# Mutating a minibinder against an Asgard lipoate–protein ligase

The target is a lipoate–protein ligase from the Asgard group.

Target sequence: MESIKVNTMKESTYKIPNGKLLKIKLWVEHGKIKRVMILGDFFLHPENTIVELEDHLAGKPLDEEILSSDIDSFLSESKATLIGADGSSIAKAILIASNLSES

Starting binder sequence: MSKEEKEKYKKFWKKRREELYLDLEQELNELKKMVPKSPEEEEEQKERMEELEEIIRDFEEDDFEKDLELFFRILDLQ

Here is the predicted structure of the unmutated complex.
């Protein structure tokens, strides 16, 4: 009998240089994003774009360059305006969370 | 954006900022309460506390109102 591996939340708090604060809550399954919450004091219009981005990232690999490009493309295609963060900073915060101990 | 939309956004982002600030303070306070059980744990605790204190300081020094006005100007140009 294999033991059940519990998926627990990973977390990072990352102050973007010359930017805003990001707080990532991350659940990982099979080396990929199962769920992510992207919190922070960045500004985003339309506001619901953050929920759409979080949903979009489910199933994506934990690869900083892939995530950075994917996030930027998603925001561009959504015609969203994001100030204080960008694809590279969000990807970095996600990767920091993936490498940290559970909180 | 209309004046009404800007006021709605101001309330939303101001509340979001306050909630994040309280969360940071709570994280730091919980970390301060931990009693390390090894020299390695003590060093990790110290480093994390210093990191959080720096993040909180930077957060407190940010000019939220200036940044929000810039955001509105960018939205108005679109």
């Amino acid at each position: 009998m294999e033991s059940i591996k519990v998926n627990t939340m990973k977390e990072s708090t990352y102050k973007i240089p010359n930017g805003k604060l990001l707080k990532i809550k991350l659940w990982v399954e099979h080396g990929k994003i199962k769920r992510v919450m992207i919190l922070g004091d960045f500004f985003l219009h339309p506001e619901n774009t953050i929920v759409e981005l979080e949903d979009h990232l489910a199933g994506k690999p934990l690869d900083e360059e892939i995530l950075s490009s994917d996030i930027d493309s998603f925001l561009s295609e959504s015609k969203a305006t994001l100030i204080g963060a960008d694809g590279s900073s969000i990807a970095k915060a996600i990767l920091i969370a993936s490498n940290l101990s559970e909180s | 954006m209309s004046k009404e939309e800007k006021e709605k956004y101001k309330k939303f982002w101001k509340k979001r900022r306050e909630e994040l600030y309280l969360d940071l303070e709570q994280e730091l306070n919980e970390l301060k309460k931990m009693v390390p059980k090894s020299p390695e744990e003590e060093e990790e605790q110290k480093e994390r506390m210093e990191e959080l204190e720096e993040i909180i300081r930077d957060f407190e020094e940010d000019d939220f109102e200036k940044d929000l006005e810039l955001f509105f100007r960018i939205l108005d140009l679109q």

Every structure and outcome here comes from comparing computed predictions, and none is measured.

## 1. Mutant D23S

In the starting design, our first parent, D23 rests against target K23. Does D23S make the binder less effective at binding?

No; it is predicted to be about equally effective, and the parent stays. Serine only grazes target K23, suggesting that this contact contributes little.

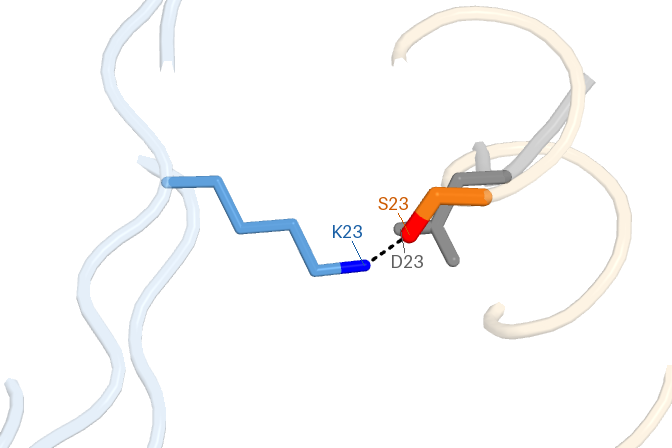
D23S beside target K23, with the old side chain gray, the new one orange and target residues blue. The close-ups each come from a single predicted structure, whose polar contacts are dashed; only those that persist from model to model count as bonds in the text.

## 2. Mutant L20F+D23S

Binder L20 lies against target K23, G40 and D41, and binder D23 meets the same lysine. Is binding better after L20F+D23S, or not?

Not better: it is predicted to be far worse, and the mutant cannot be placed reliably on the target. Since D23S alone is neutral, the bulky phenylalanine is the likely cause.

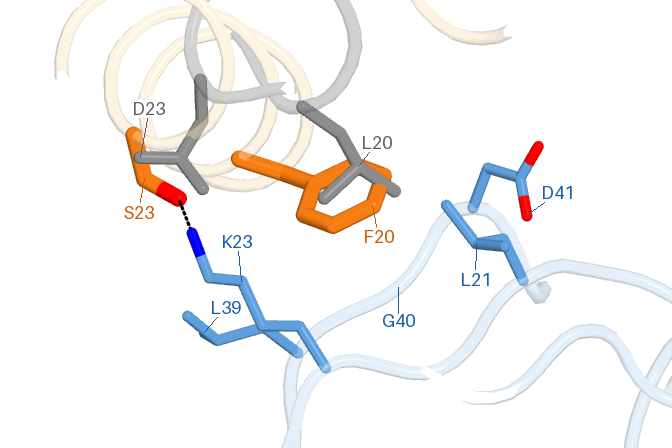
L20F+D23S with target L21, K23, L39, G40 and D41.

## 3. Mutant F71I+L75A

On binder helix 3, F71 covers target F43, L44, H45 and I83, while L75 meets target H45 and T81. How does F71I+L75A alter the interaction?

The predicted interaction is greatly diminished. Isoleucine keeps only target F43 and I83, and alanine makes no lasting contact. The smaller side chains probably leave this patch poorly covered, though their effects cannot be separated.

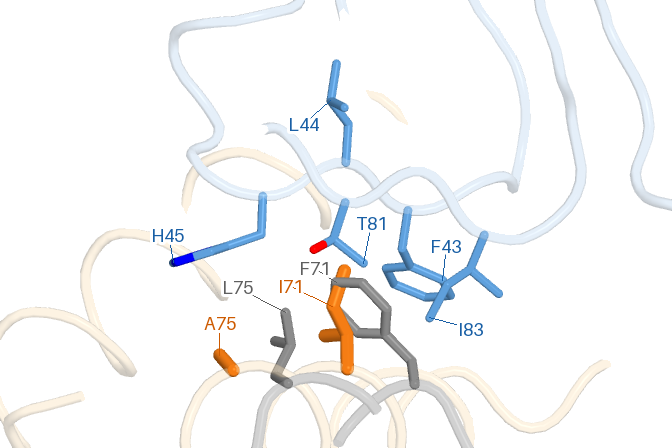
F71I+L75A with target F43, L44, H45, T81 and I83.

## 4. Mutant R17Y+L24R+E27Q+L75F

Binder R17 grazes target D41, L24 touches target L21, E27 forms a salt bridge with target K23 near target E11, and L75 meets target H45 and T81. Does R17Y+L24R+E27Q+L75F render the binder less effective?

Yes, far less effective in the prediction, and no dependable bound arrangement emerges. Putting charge into a hydrophobic contact and removing a salt bridge could both hurt, but no single mutation can be blamed.

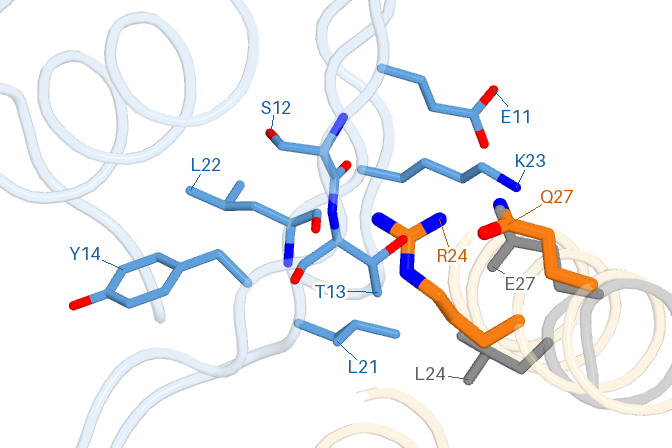
L24R and E27Q, overlaid on the parent's pose, near target E11, T13, L21 and K23.

## 5. Mutant R17Q

R17, on binder helix 1, only brushes target D41. Is binding better after R17Q, or not?

Not better; predicted binding is essentially unchanged. Glutamine settles against target D41 and hydrogen-bonds to its backbone. That bond may merely replace one with water, bringing little net gain.

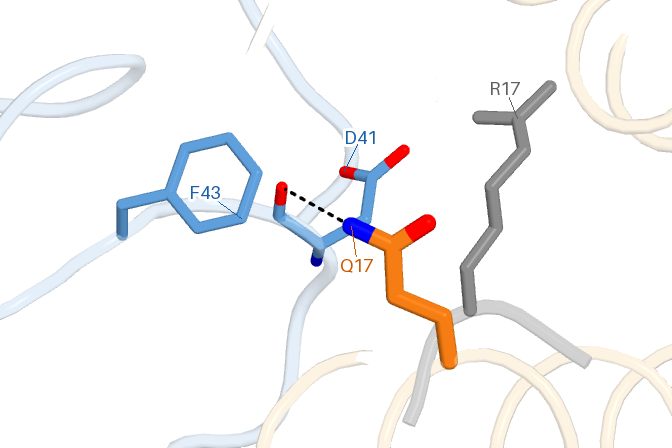
R17Q with target D41 and F43.

## 6. Mutant D67V

D67, on binder helix 3, forms a salt bridge with target K20 and touches target F43. How does D67V change the interaction?

The modelled interaction is sharply diminished. Valine still touches target F43 but cannot pair with the lysine, so this parent probably depends on the charge. Valine's poor fit to helices may add to the cost.

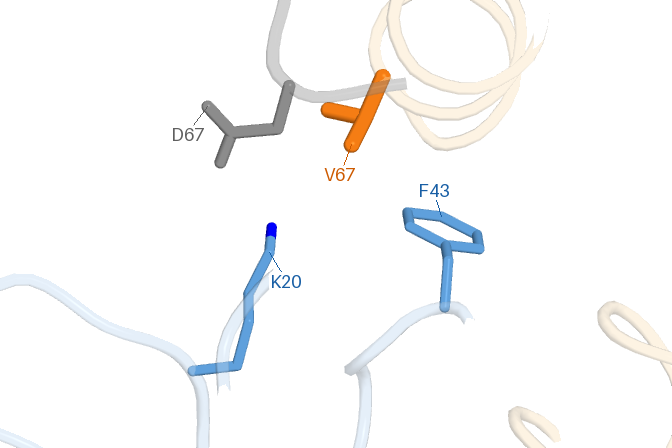
D67V with target K20 and F43.

## 7. Mutant L20M

L20, on binder helix 1, sits against target K23, G40 and D41. Does L20M make the binder less effective?

Yes, it is predicted to bind less well. Methionine keeps target G40 but trades K23 and D41 for L21 and L39, and binder D23 also loses target K23. Leucine's compact, branched shape seems to fit better here.

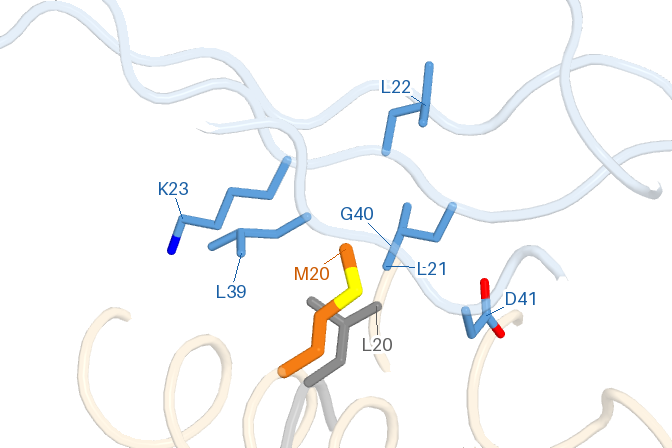
L20M with target L21, K23, L39, G40 and D41.

## 8. Mutant L22Q+D62S

Binder L22 has no consistent target contact, while D62, in a binder loop, lies near the similarly charged target D41. Is binding better after L22Q+D62S, or not?

Better, yes, by prediction, and this mutant becomes the parent. Neither new residue holds a contact with the target. Relief of repulsion between the aspartates is a plausible reason, although L22Q may also contribute.

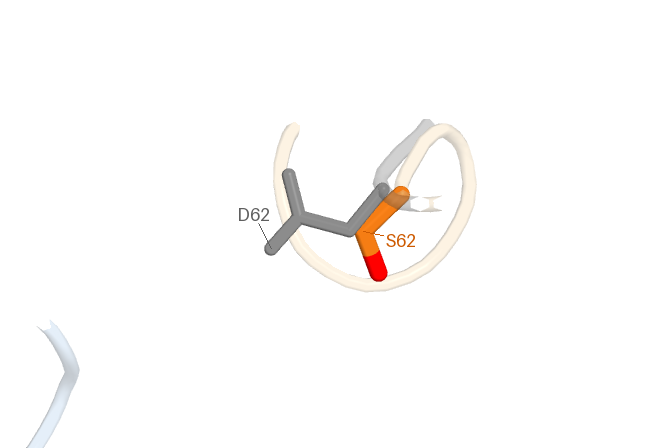
D62S, with the old binder overlaid on the new pose and no target residue near enough to draw.

## 9. Mutant Y9F

Y9, on binder helix 1, touches target L44, H45 and E47 and hydrogen-bonds to that leucine's backbone. How does Y9F alter the interaction?

The predicted interaction is enhanced, and Y9F is carried forward. The ring keeps its neighbours and adds target F43. Binder W13 now bonds to the target L44 backbone, and binder F12 and W13 both reach target I50. Removing the hydroxyl apparently lets this aromatic cluster settle more closely.

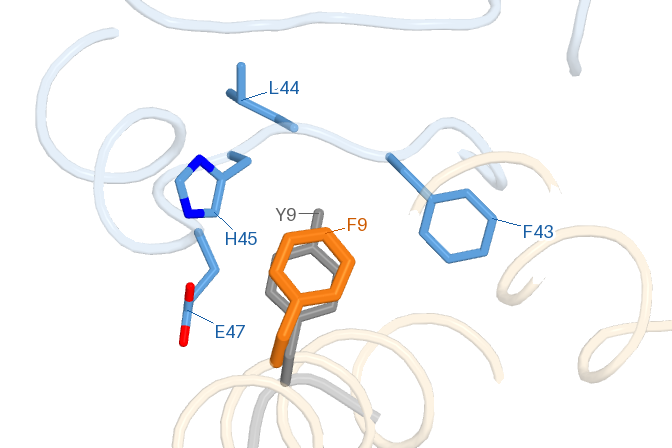
Y9F with target F43, L44, H45 and E47.

## 10. Mutant K8R+F12A+W13N+I55E

Binder K8 grazes target E47, F12 touches target E47 and I50, and I55 meets target L21. Binder W13 spans target F42, F43, L44, E47 and I50, besides making its backbone bond. Does K8R+F12A+W13N+I55E render the binder less effective?

Yes, predicted binding is weaker. Binder R8 and A12 make little or no contact, N13 touches target F43 and bonds to target E47, and E55 keeps target L21 while bonding to target T13. Binder R16 also abandons target I38, I50 and E54. The new polar contacts probably cannot repay the lost aromatic surface, though no mutation is isolated.

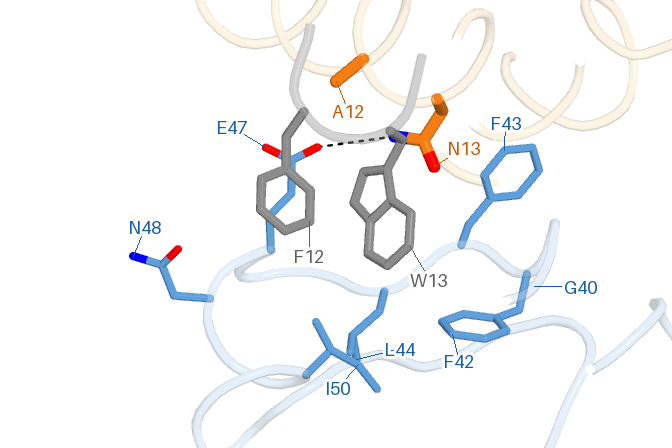
W13N and F12A with target F42, F43, L44, E47 and I50.

## 11. Mutant L20F

In this parent, L20 nestles among target L21, K23, G40 and D41. Is binding better after L20F, or not?

No, it is computed to be far worse. Phenylalanine loses target D41, binder L24 loses target L21, and binder E27 loses its hydrogen bond to target T13. The larger ring probably displaces this stretch of helix 1.

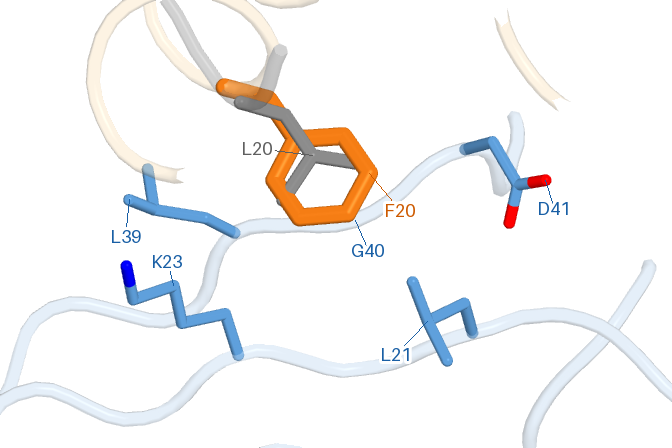
L20F with target L21, K23, L39, G40 and D41.

## 12. Mutant D23S

Binder D23 now forms a salt bridge with target K25 as well as touching target K23. How does D23S alter the interaction in this setting?

It leaves the predicted interaction about the same, and the parent stays. Serine keeps target K23 but gives up the salt bridge, which may be too exposed to water to matter much.

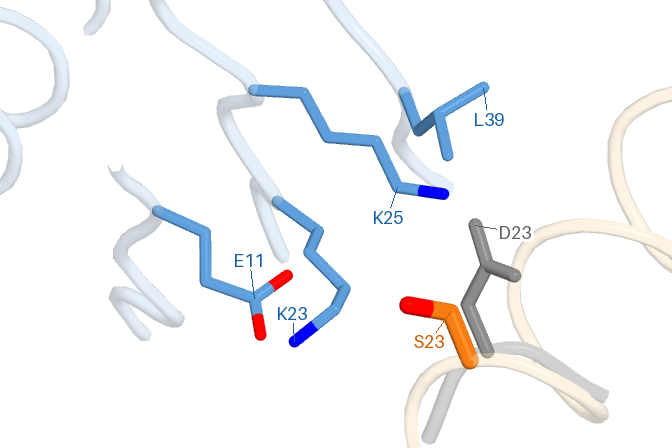
D23S with target E11, K23, K25 and L39.

## 13. Mutant W13Q+L20F

Binder W13 covers target F42, F43, L44, E47 and I50 and bonds to the L44 backbone; binder L20 meets target L21, K23, G40 and D41. Does W13Q+L20F make the binder less effective?

Yes, much less effective, as modelled. Glutamine retains only target F43, and phenylalanine shifts to target L21, L39 and G40. L20F is already very damaging alone, so the added cost of losing tryptophan is uncertain.

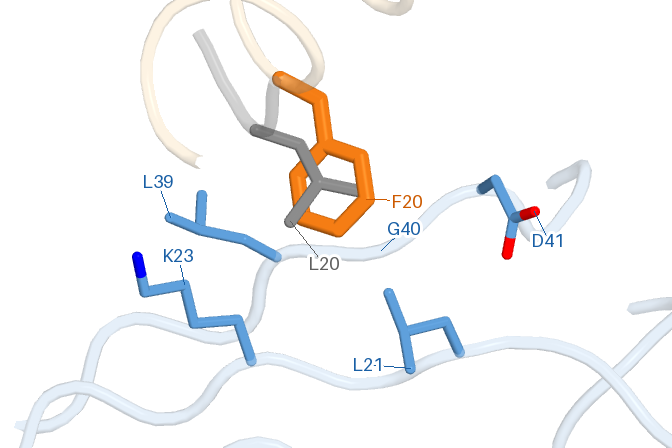
The L20F mutation with target L21, K23, L39, G40 and D41.

## 14. Mutant E19L+D23S+R48H+E51F

Binder E19 on helix 1, and R48 and E51 on helix 2, make no lasting target contact, while D23 engages target K23 and K25. Is binding better after E19L+D23S+R48H+E51F, or not?

Better, yes, in the prediction, and all these mutations enter the parent. Binder L19 reaches target L39, F51 lies against target T13 and K15, S23 keeps target K23, and H48 stays out of contact. Binder F12 gains target V51, although binder D67 loses its salt bridge. Wider hydrophobic coverage of the target's strands probably explains the gain, but no mutation earns the credit alone.

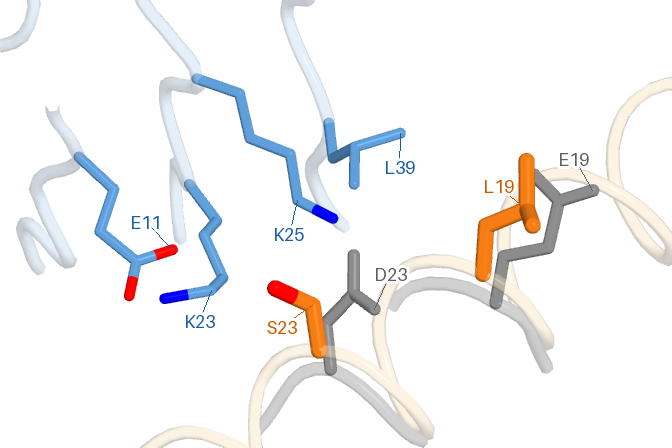
D23S and E19L with target E11, K23, K25 and L39.

## 15. Mutant F9Y

Binder F9 sits against target F43, L44, H45 and E47. How does the reversion F9Y alter the interaction?

The predicted interaction is diminished. Tyrosine regains its bond to the target L44 backbone, but both it and binder W13 lose target F43, and binder F12 loses target V51. Accommodating the hydroxyl seems to cost more in packing than the bond returns.

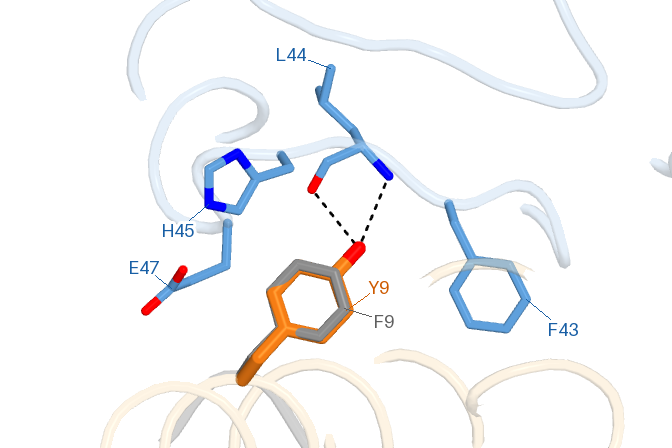
F9Y with target F43, L44, H45 and E47.

## 16. Mutant K8R+F9V

Binder K8 skims target E47, and F9 contacts target F43, L44, H45 and E47. Does K8R+F9V render the binder less effective?

No; it is expected to bind about equally well, and the parent stays. Valine only brushes target H45 and E47, while arginine forms a salt bridge with that glutamate. The bridge may offset the lost packing, or the ring may be dispensable.

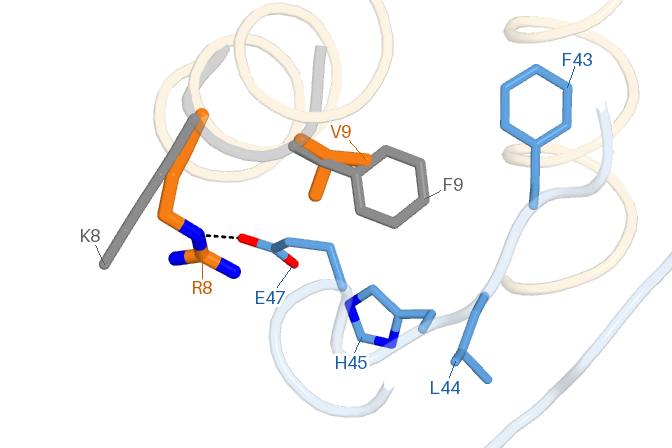
F9V and K8R with target F43, L44, H45 and E47.

## 17. Mutant R16D+Q78N

Binder R16 bonds to the backbone of target I38, leans on target I50 and forms a salt bridge with target E54. The binder's terminal Q78 hydrogen-bonds to target T81. Is binding better after R16D+Q78N, or not?

No, predicted binding is far worse. Aspartate merely grazes target L39 and G40, and asparagine holds no contact. Replacing a long, positive side chain with a short acid near target E54 is a likely cause, though Q78N may share the blame.

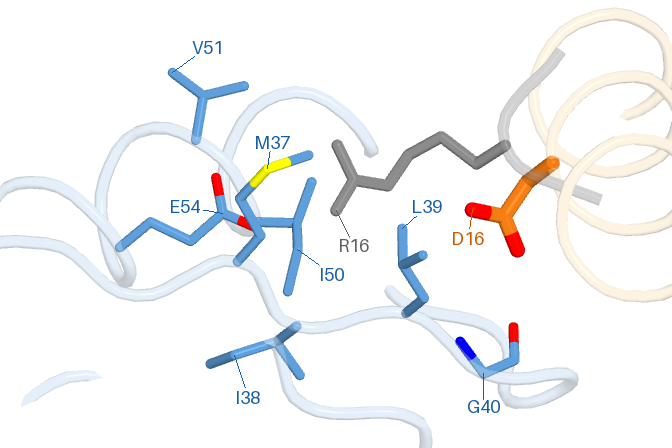
R16D with target I38, L39, G40, I50 and E54.

## 18. Mutant L19I+L24Y

On binder helix 1, L19 meets target L39, and L24 meets target L21 and K23. How does L19I+L24Y change the interaction?

The computed interaction is diminished. Isoleucine scarcely reaches target L39. Tyrosine keeps the old contacts and bonds to target T13, but binder E27 loses its own bond there, and binder L20 loses target L21 and D41. Either change of shape could unsettle the row of leucines.

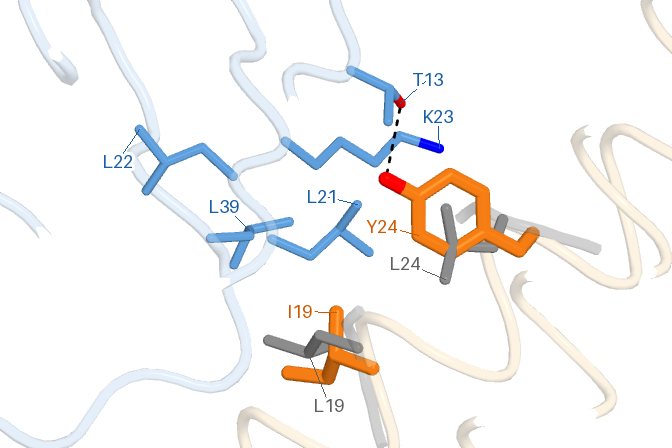
L24Y and L19I with target T13, L21, K23 and L39.

## 19. Mutant F71Y

Binder F71 covers target F43, L44, H45, T81 and I83. Does F71Y make the binder less effective?

No; it is predicted to be about as effective, and the parent stays. Tyrosine preserves these contacts and adds hydrogen bonds to the backbones of target H45 and T81. The ring appears to do the work, with the bonds perhaps just repaying the hydroxyl's removal from water.

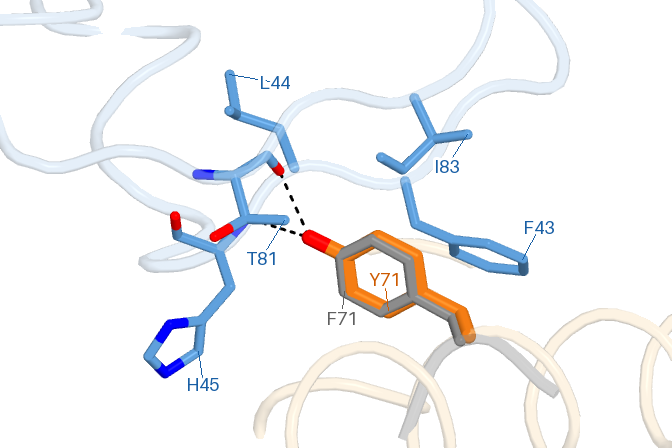
F71Y with target F43, L44, H45, T81 and I83.

## Which design is best overall?

Mutant 14 is the best, with predicted binding far better than the start and a confidently modelled interface. It carries Y9F+E19L+L22Q+D23S+R48H+E51F+D62S.

Final binder sequence: MSKEEKEKFKKFWKKRRELLYQSLEQELNELKKMVPKSPEEEEEQKEHMEFLEEIIRDFEESDFEKDLELFFRILDLQ

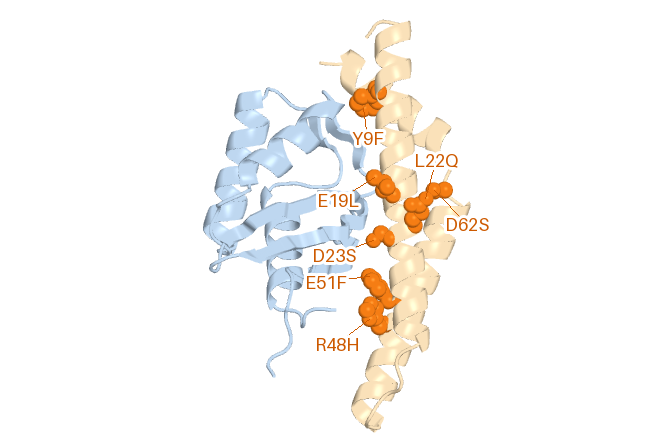
The final complex, with the target pale blue, the binder pale orange and side chains that differ from the start as orange spheres.

## What does this target want from a binder?

The predictions favor aromatic coverage around target F43, L44, H45, I50 and I83, supplied by binder F9, F12, W13 and F71, with L75 alongside. Binder position 71 accepts tyrosine. Position 9 prefers phenylalanine to tyrosine, though valine is tolerated together with K8R.

Along the target's strands, they favor leucines at binder positions 19, 20 and 24, most clearly at 20, with F51 extending the surface. Binder R16 seems best kept long and positive toward target E54, and position 62 uncharged near target D41. Binder position 23 takes serine or aspartate, whereas D67 is strongly preferred to valine where its salt bridge is present.

They disfavor phenylalanine or methionine at binder position 20, shrinking several large interface residues together, and gaining a hydrogen bond at the expense of close packing.